# Nanobody variants against large ribosomal subunit protein uL5

Target, large ribosomal subunit protein uL5: MNRLKEKYVKEVVPALMSKFNYKSIMQVPKIEKIVINMGVGDAVQNPKALDSAVEELTLIAGQRPVVTRAKKSIAGFRLRQGMPIGAKVTLRGERMYEFLDKLISVSLPRVRDFRGVSKKAFDGRGNYTLGIKEQLIFPEIDYDKVNKVRGMDIVIVTTANTDEEARELLALLGMPFQK

Starting nanobody, numbered sequentially along the chain: EVQLVESGGGVVQPGGSLRLSCAASGFIFIVYAMHWVRQAPGKGPEWVSSIMGLSGSKLYADSVKGRFTISRDNSKNTLYLQMNSLRPEDTALYYCARTKTESFGFPDDLSDFDYSSQGTLVTVSS

A model of the two together, with the target as the first chain:
């Protein structure tokens, strides 16, 4: 069993119940899924760039992503319909907790001059979005094989009804919020 | 060549509405996070709102949450900011911006923008 899932059950649930005075364990917020998107801004200049993004995201997530493709040619000559432009993976259950544990404990501390993640990146419904500027913070990524530094979006979807509940859930799980 | 061209500014009464547009070209718009930033007279720049690329997640500064709505039309490479219930303190030069990478690190780090528009003036006054 993942240590962060154990922490949720043993420490986080009781703390949330105490803080918010929930009447039932079924009311306690939990992480539902984590959705990771890696966009490929150089898809036109480098037709093989998507392959690199898929390989890297597979290593980071432990699960093969689906490819996101352009739905229409917008600029005509710059982007064709069907061109691969990104990779997306949705993590649930054990892989979700394994990824979250690695993110908090290994990857975020590798950010140079790391001062914490934003407390403000909640959507008003208890979901949190974290932008990563460089995939290199993940230990699975071999620096020598990276052709381009790529950003990715990590969306943590929770069952919380409010941002305040979601923030406390993530803080108790160890999310390193600023200040 | 990356270009961002904004429009839609003007003068409105308190409580009024405006919609800003930002036309983007020269890059794969749908994979980049896009941002609105404002600068009031005599003050520094203030982050207003962001919309993520592929995830589409929307983020707002506390001062505009509930009143402003960011959106994008990826088929037209256009970013929008719908501003409702405008107040005199919303008076500012508004511009759109793109970060250097496809995603920004943190919403309040304005140093990550590599391209921005010239800006469109919004004046909220009687």
């Amino acid at each position: 069993m993942n240590r962060l899932k154990e922490k949720y059950v043993k420490e986080v649930v009781p703390a949330l119940m105490s803080k918010f005075n929930y009447k039932s364990i079924m009311q306690v917020p939990k992480i539902e899924k984590i959705v990771i998107n890696m966009g490929v801004g150089d898809a036109v200049q480098n037709p093989k760039a998507l392959d690199s993004a898929v390989e890297e995201l597979t290593l980071i997530a432990g699960q093969r992503p689906v490819v996101t493709r352009a739905k229409k040619s917008i600029a005509g000559f710059r982007l064709r319909q069907g061109m691969p432009i990104g990779a997306k993976v949705t993590l649930r259950g054990e892989r979700m907790y394994e990824f979250l544990d690695k993110l908090i404990s290994v990857s975020l501390p590798r950010v140079r001059d790391f001062r914490g993640v934003s407390k403000k990146a909640f959507d008003g419904r208890g979901n949190y979005t974290l932008g990563i500027k460089e995939q290199l913070i993940f230990p699975e990524i071999d620096y020598d094989k990276v052709n381009k530094v790529r950003g990715m979006d990590i969306v943590i979807v929770t069952t919380a009804n409010t941002d305040e509940e979601a923030r406390e859930l993530l803080a108790l799980l160890g999310m390193p919020f600023q200040k | 060549e990356v270009q961002l061209v904004e429009s839609g500014g003007g003068v409105v009464q308190p409580g009024g509405s405006l919609r800003l547009s930002c036309a983007a070209s020269g890059f794969i718009f749908i994979v980049y996070a896009m941002h609105w930033v404002r600068q009031a007279p005599g003050k520094g720049p203030e982050w207003v709102s962001s919309i993520m690329g592929l995830s589409g997640s929307k983020l707002y500064a506390d001062s505009v949450k509930g009143r402003f709505t960011i959106s994008r039309d990826n088929s037209k490479n256009t970013l929008y900011l719908q501003m409702n219930s405008l107040r005199p303190e919303d008076t500012a030069l508004y511009y759109c911006a793109r970060t250097k990478t496809e995603s920004f690190g943190f919403p309040d780090d304005l140093s990550d923008f590599d391209y921005s528009s010239q800006g469109t003036l919004v004046t909220v006054s009687s």

All structures and binding effects are model predictions, and experiments might show otherwise.

## CDR3 and CDR2 along the target's strands

The first step, E to S at position 102 in CDR3, is predicted to destabilize the complex greatly relative to the starting design, which serves as the reference until a variant improves on it. Binder E102 lies against target G39 and G41, hydrogen-bonds to the G41 backbone and forms a salt bridge with target K148. The serine variant has no reliable binding pose, plausibly because a short, neutral side chain cannot reach both sites.

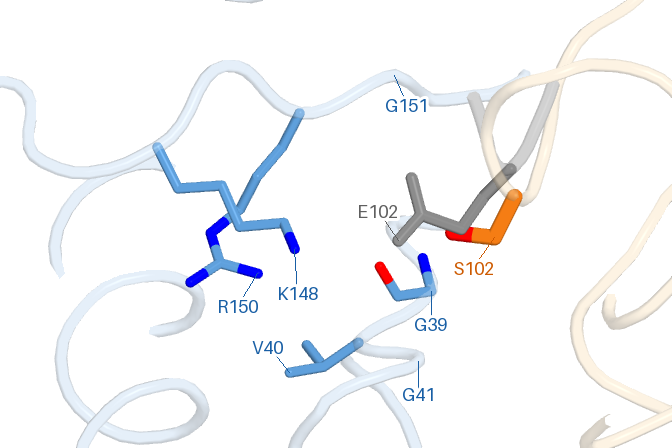
E to S at position 102 near target G39, G41 and K148, with the old side chain gray, the new one orange and target residues blue. Dashes in these pictures mark polar contacts in a single prediction; the text goes by what most predictions agree on, which may be fewer bonds.

Changing S to T at position 55 in CDR2 is predicted to be harmful. Binder S55 hydrogen-bonds to D153 on a target strand, whereas threonine rests against target N37. Binder S57 also loses its hydrogen bond to target T129, although binder F106 gains contact with target A121. The added methyl group may keep the hydroxyl from facing the aspartate, and S55 stays.

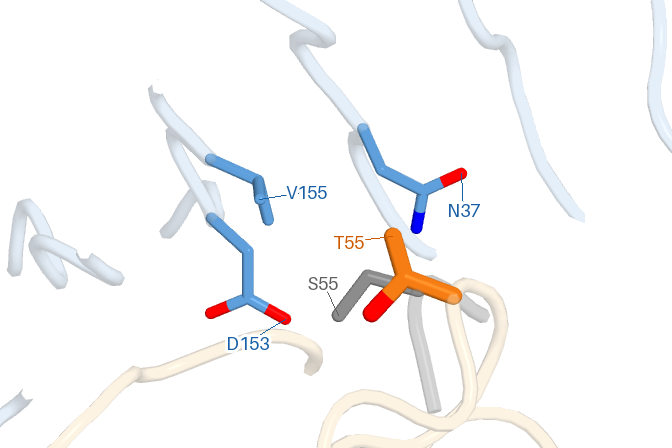
S to T at position 55, with target N37, D153 and V155.

The edit E to T at position 102 is predicted to destabilize the complex, though less than serine does. Threonine touches target G39 and hydrogen-bonds to its backbone, but the links to target G41 and K148 are gone. Both substitutions suggest that a hydroxyl cannot replace the reach and charge of glutamate, which is retained.

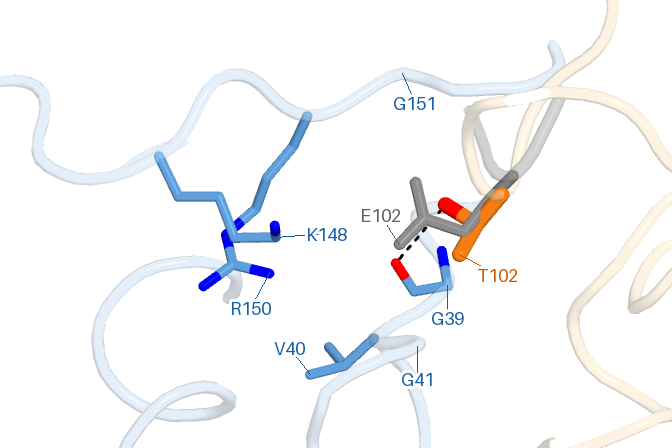
E to T at position 102, with target G39, G41 and K148.

Back in CDR2, S to D at position 57 is predicted to be very harmful. Binder S57 sits against target T129 and hydrogen-bonds to it, while the aspartate variant cannot be placed with confidence. A carboxylate may be costly to bury against this strand, particularly with target D153 in the same region. The reference is unchanged.

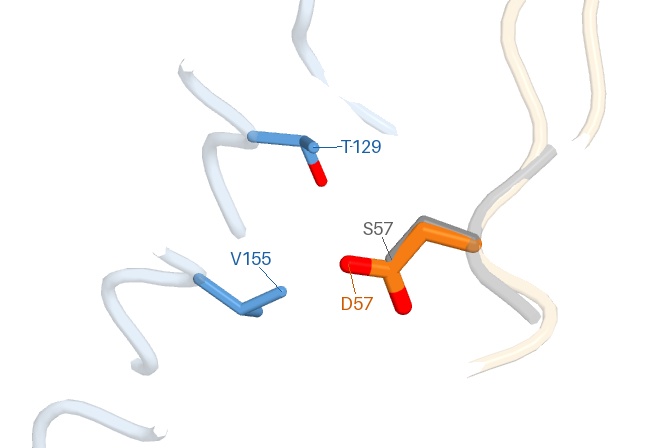
S to D at position 57, laid onto the reference pose beside target T129 and V155.

## CDR1 and CDR3 around target I85, G41 and M152

In CDR1, I to N at position 30 is predicted to destabilize the complex strongly. Binder I30 makes a hydrophobic contact with target I85, and with asparagine no dependable pose emerges. The two side chains are similar in size, so the loss of nonpolar character is the likelier cause. The edit is dropped.

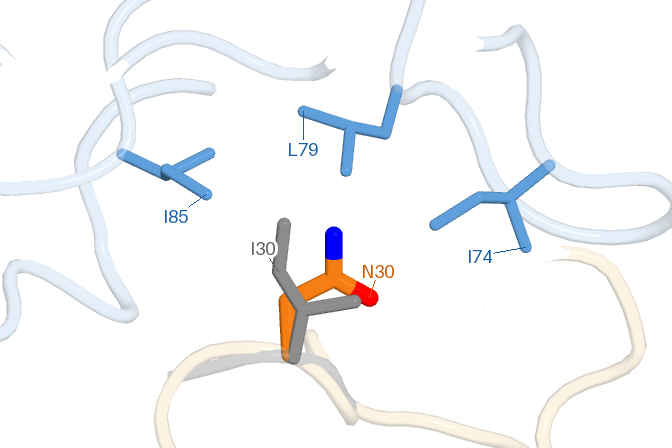
I to N at position 30, with target I74, L79 and I85.

Nearby, I to T at position 28 is predicted to be highly harmful. Binder I28 covers target G41, a helical residue whose lack of a side chain permits close approach. The threonine variant's placement is uncertain. Threonine keeps the branched shape but is shorter and more polar, which suggests that nonpolar bulk matters here. I28 remains.

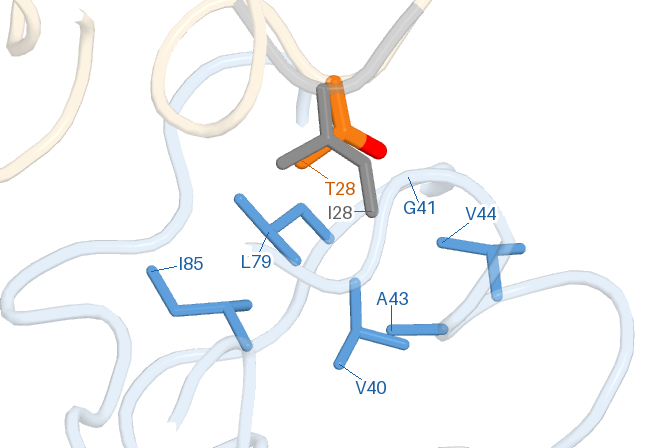
I to T at position 28, laid onto the reference pose near target G41, V44 and L79.

The CDR3 edit S to L at position 103 is predicted to destabilize the complex severely. Binder S103 fits against target M152. Although leucine often pairs well with methionine, this variant yields no trustworthy pose, perhaps because the space is too narrow for it. Serine is kept.

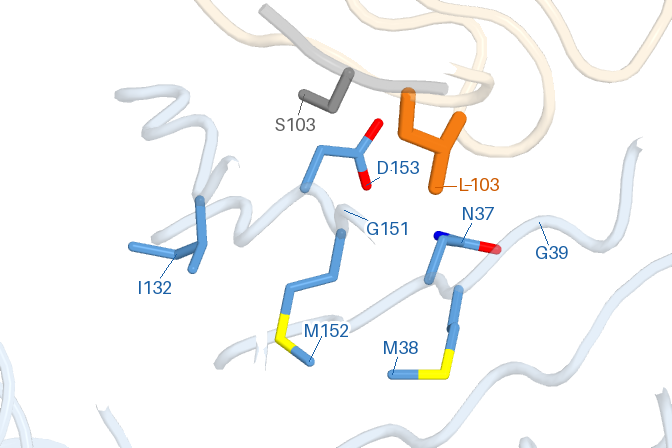
S to L at position 103, with target G39, M152 and D153.

## Contacts at target T129 and K133

The next step combines S to A at position 57 with D to E at position 112, and is predicted to stabilize the complex. Binder A57 stays against target T129 without the hydrogen bond that serine makes. In CDR3, E112 preserves the salt bridge to target K133 and adds packing against it, probably through its extra methylene group.

Neither edit can be credited alone. The hydrogen bond at position 57 does appear dispensable here, which points to charge or size as the earlier problem with aspartate. Both edits enter the reference.

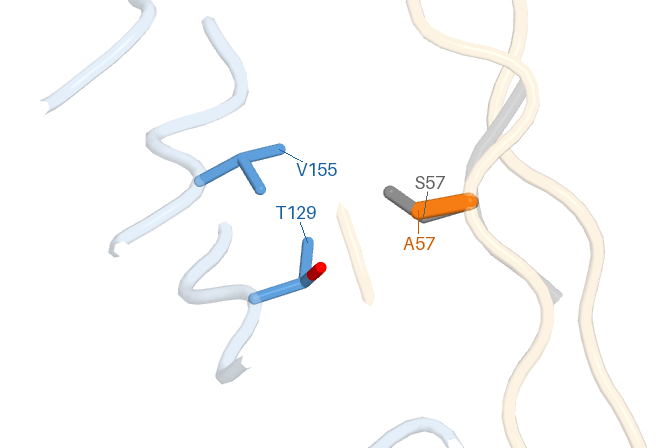
S to A at position 57, with target T129 and V155.

## CDR1 and CDR2 around target N37 and G39

Against this new reference, V to S at position 31 is predicted to be very harmful. Binder V31 spans target G39 and I85, whereas serine only grazes target G41. A compact nonpolar group seems necessary to fill the space over these strands, and valine stays.

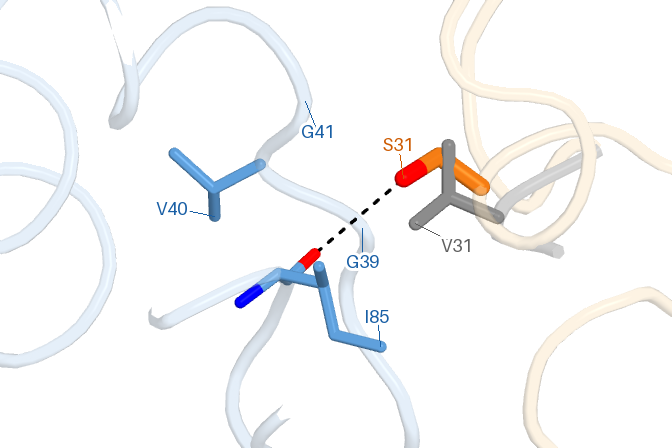
V to S at position 31, with target G39, G41 and I85.

The edit S to F at position 55 is predicted to destabilize the complex greatly. The ring lies across target V35, N37 and V155, and binder I28 gains contact with target F77, but the hydrogen bond to target D153 disappears. Threonine and phenylalanine both lose this bond, suggesting that a small, well-aimed donor is worth more here than added packing. The reference keeps S55.

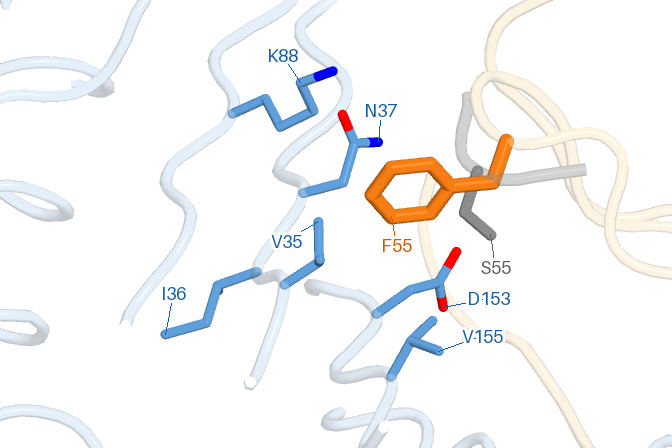
S to F at position 55, with target V35, N37, D153 and V155.

Changing L to G at position 54 is predicted to be severely harmful. Binder L54 contacts target N37 and I85 in the reference, and the glycine variant has no well-defined pose. Removing the side chain eliminates that packing and may also loosen CDR2, so the edit is not carried forward.

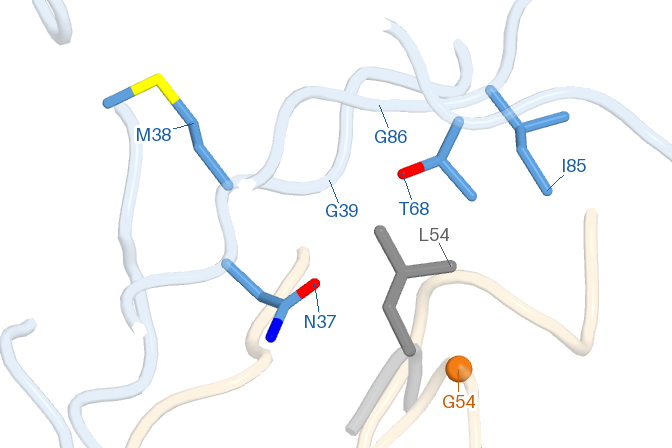
L to G at position 54, laid onto the reference pose beside target N37, T68 and I85.

## The target segment from G116 to G124

At the end of CDR2, L to V at position 59 is predicted to stabilize the complex. Leucine touches target A121, F122 and T129, and valine keeps only the first two. Binder Y60 now forms a backbone-to-backbone hydrogen bond with target F122 and rests against target D123, while binder K65 meets target G124.

The shorter side chain may let this edge of the nanobody settle closer to the target loop. That apparently outweighs losing the contact of binder V31 with target I85 and a hydrogen bond from binder S103 to the target G39 backbone. V59 joins the reference.

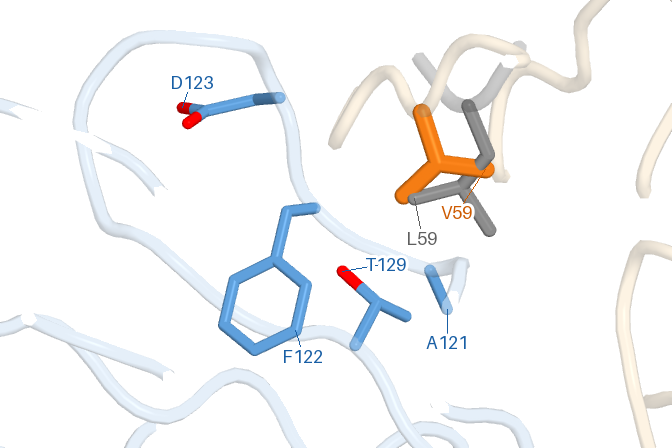
L to V at position 59, with target A121, F122, D123 and T129.

In CDR3, F to N at position 106 is predicted to be helpful. Phenylalanine lies against target G116 and V117, while asparagine makes only a glancing contact with target S118. The contacts do not explain the gain. N106 is carried forward.

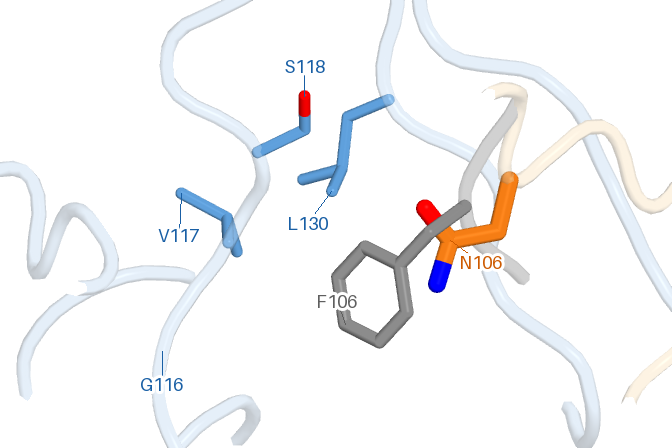
F to N at position 106, with target G116, V117 and S118.

## The strand surface at target G131 and D153

The edit F to E at position 104 in CDR3 is predicted to destabilize the complex strongly. Binder F104 only brushes target G131, and glutamate makes no consistent target contact, so direct contacts explain little. The ring may support the shape of CDR3, or a negative charge may be unfavorable near target D153. F104 is retained.

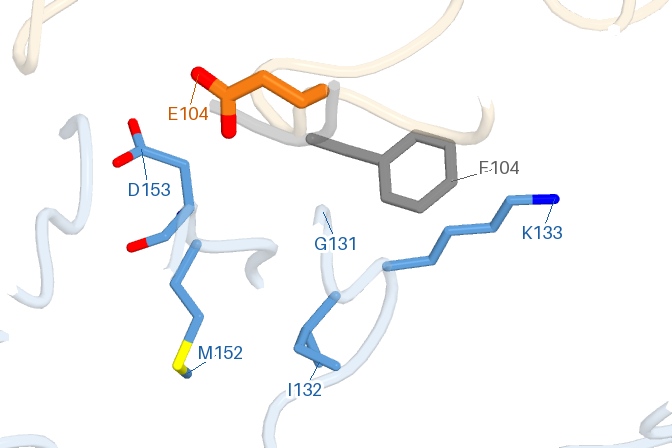
F to E at position 104, with target G131, K133 and D153.

In CDR2, M to E at position 52 is predicted to be highly harmful. Both side chains lie against target T129 and D153, but glutamate brings its negative charge close to that aspartate. The nanobody shifts on the target, and binder I28 loses contact with target F77. Charge repulsion is the likely cause, and methionine stays.

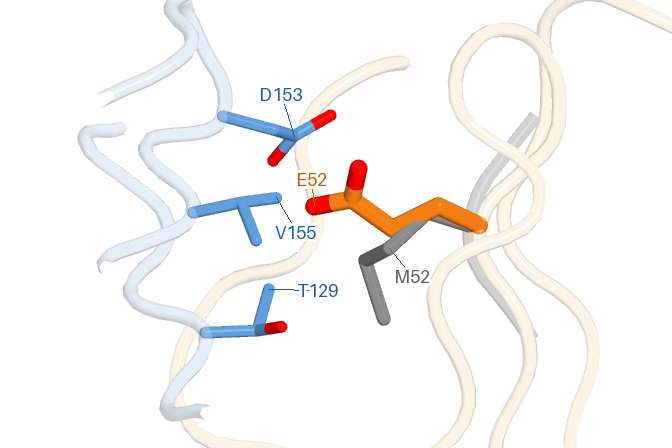
M to E at position 52, with target T129, D153 and V155.

## The whole interface

The best design carries S to A at position 57, L to V at position 59, F to N at position 106 and D to E at position 112. Together, these edits are predicted to stabilize the complex greatly relative to the start, and the interface is modelled with confidence.

Its sequence is: EVQLVESGGGVVQPGGSLRLSCAASGFIFIVYAMHWVRQAPGKGPEWVSSIMGLSGAKVYADSVKGRFTISRDNSKNTLYLQMNSLRPEDTALYYCARTKTESFGNPDDLSEFDYSSQGTLVTVSS

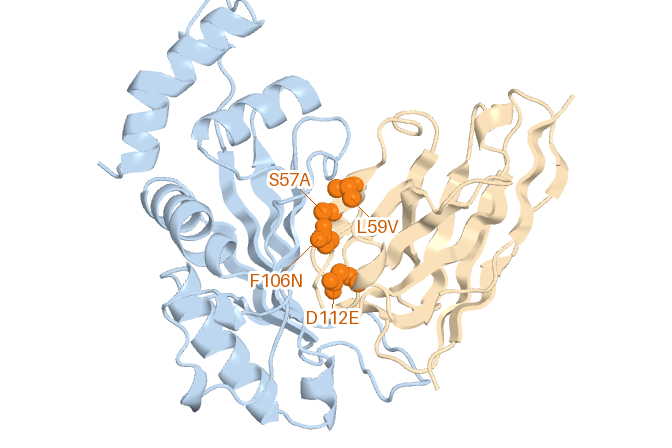
The final complex, with the target pale blue, the binder pale orange and side chains that differ from the start shown as orange spheres.

The predictions favor nonpolar binder residues I28, I30, V31 and L54 over the target surface formed by N37, G39, G41, F77 and I85. Beside target D153, they favor neutral M52 and the small hydrogen-bond donor S55 on the binder. Valine is preferred at binder position 59, where it accompanies backbone pairing between binder Y60 and target F122. Binder A57 and E112 are favored as a pair, with the glutamate bridging to target K133.

Elsewhere in CDR3, the predictions prefer a long acidic residue at 102, a small one at 103, phenylalanine over glutamate at 104 and asparagine over phenylalanine at 106, although none of these holds a steady target contact in the final model. They argue against acidic side chains at binder positions 52, 57 and 104, extra bulk at 55 and 103, and smaller or more polar residues at 28, 30, 31 and 54.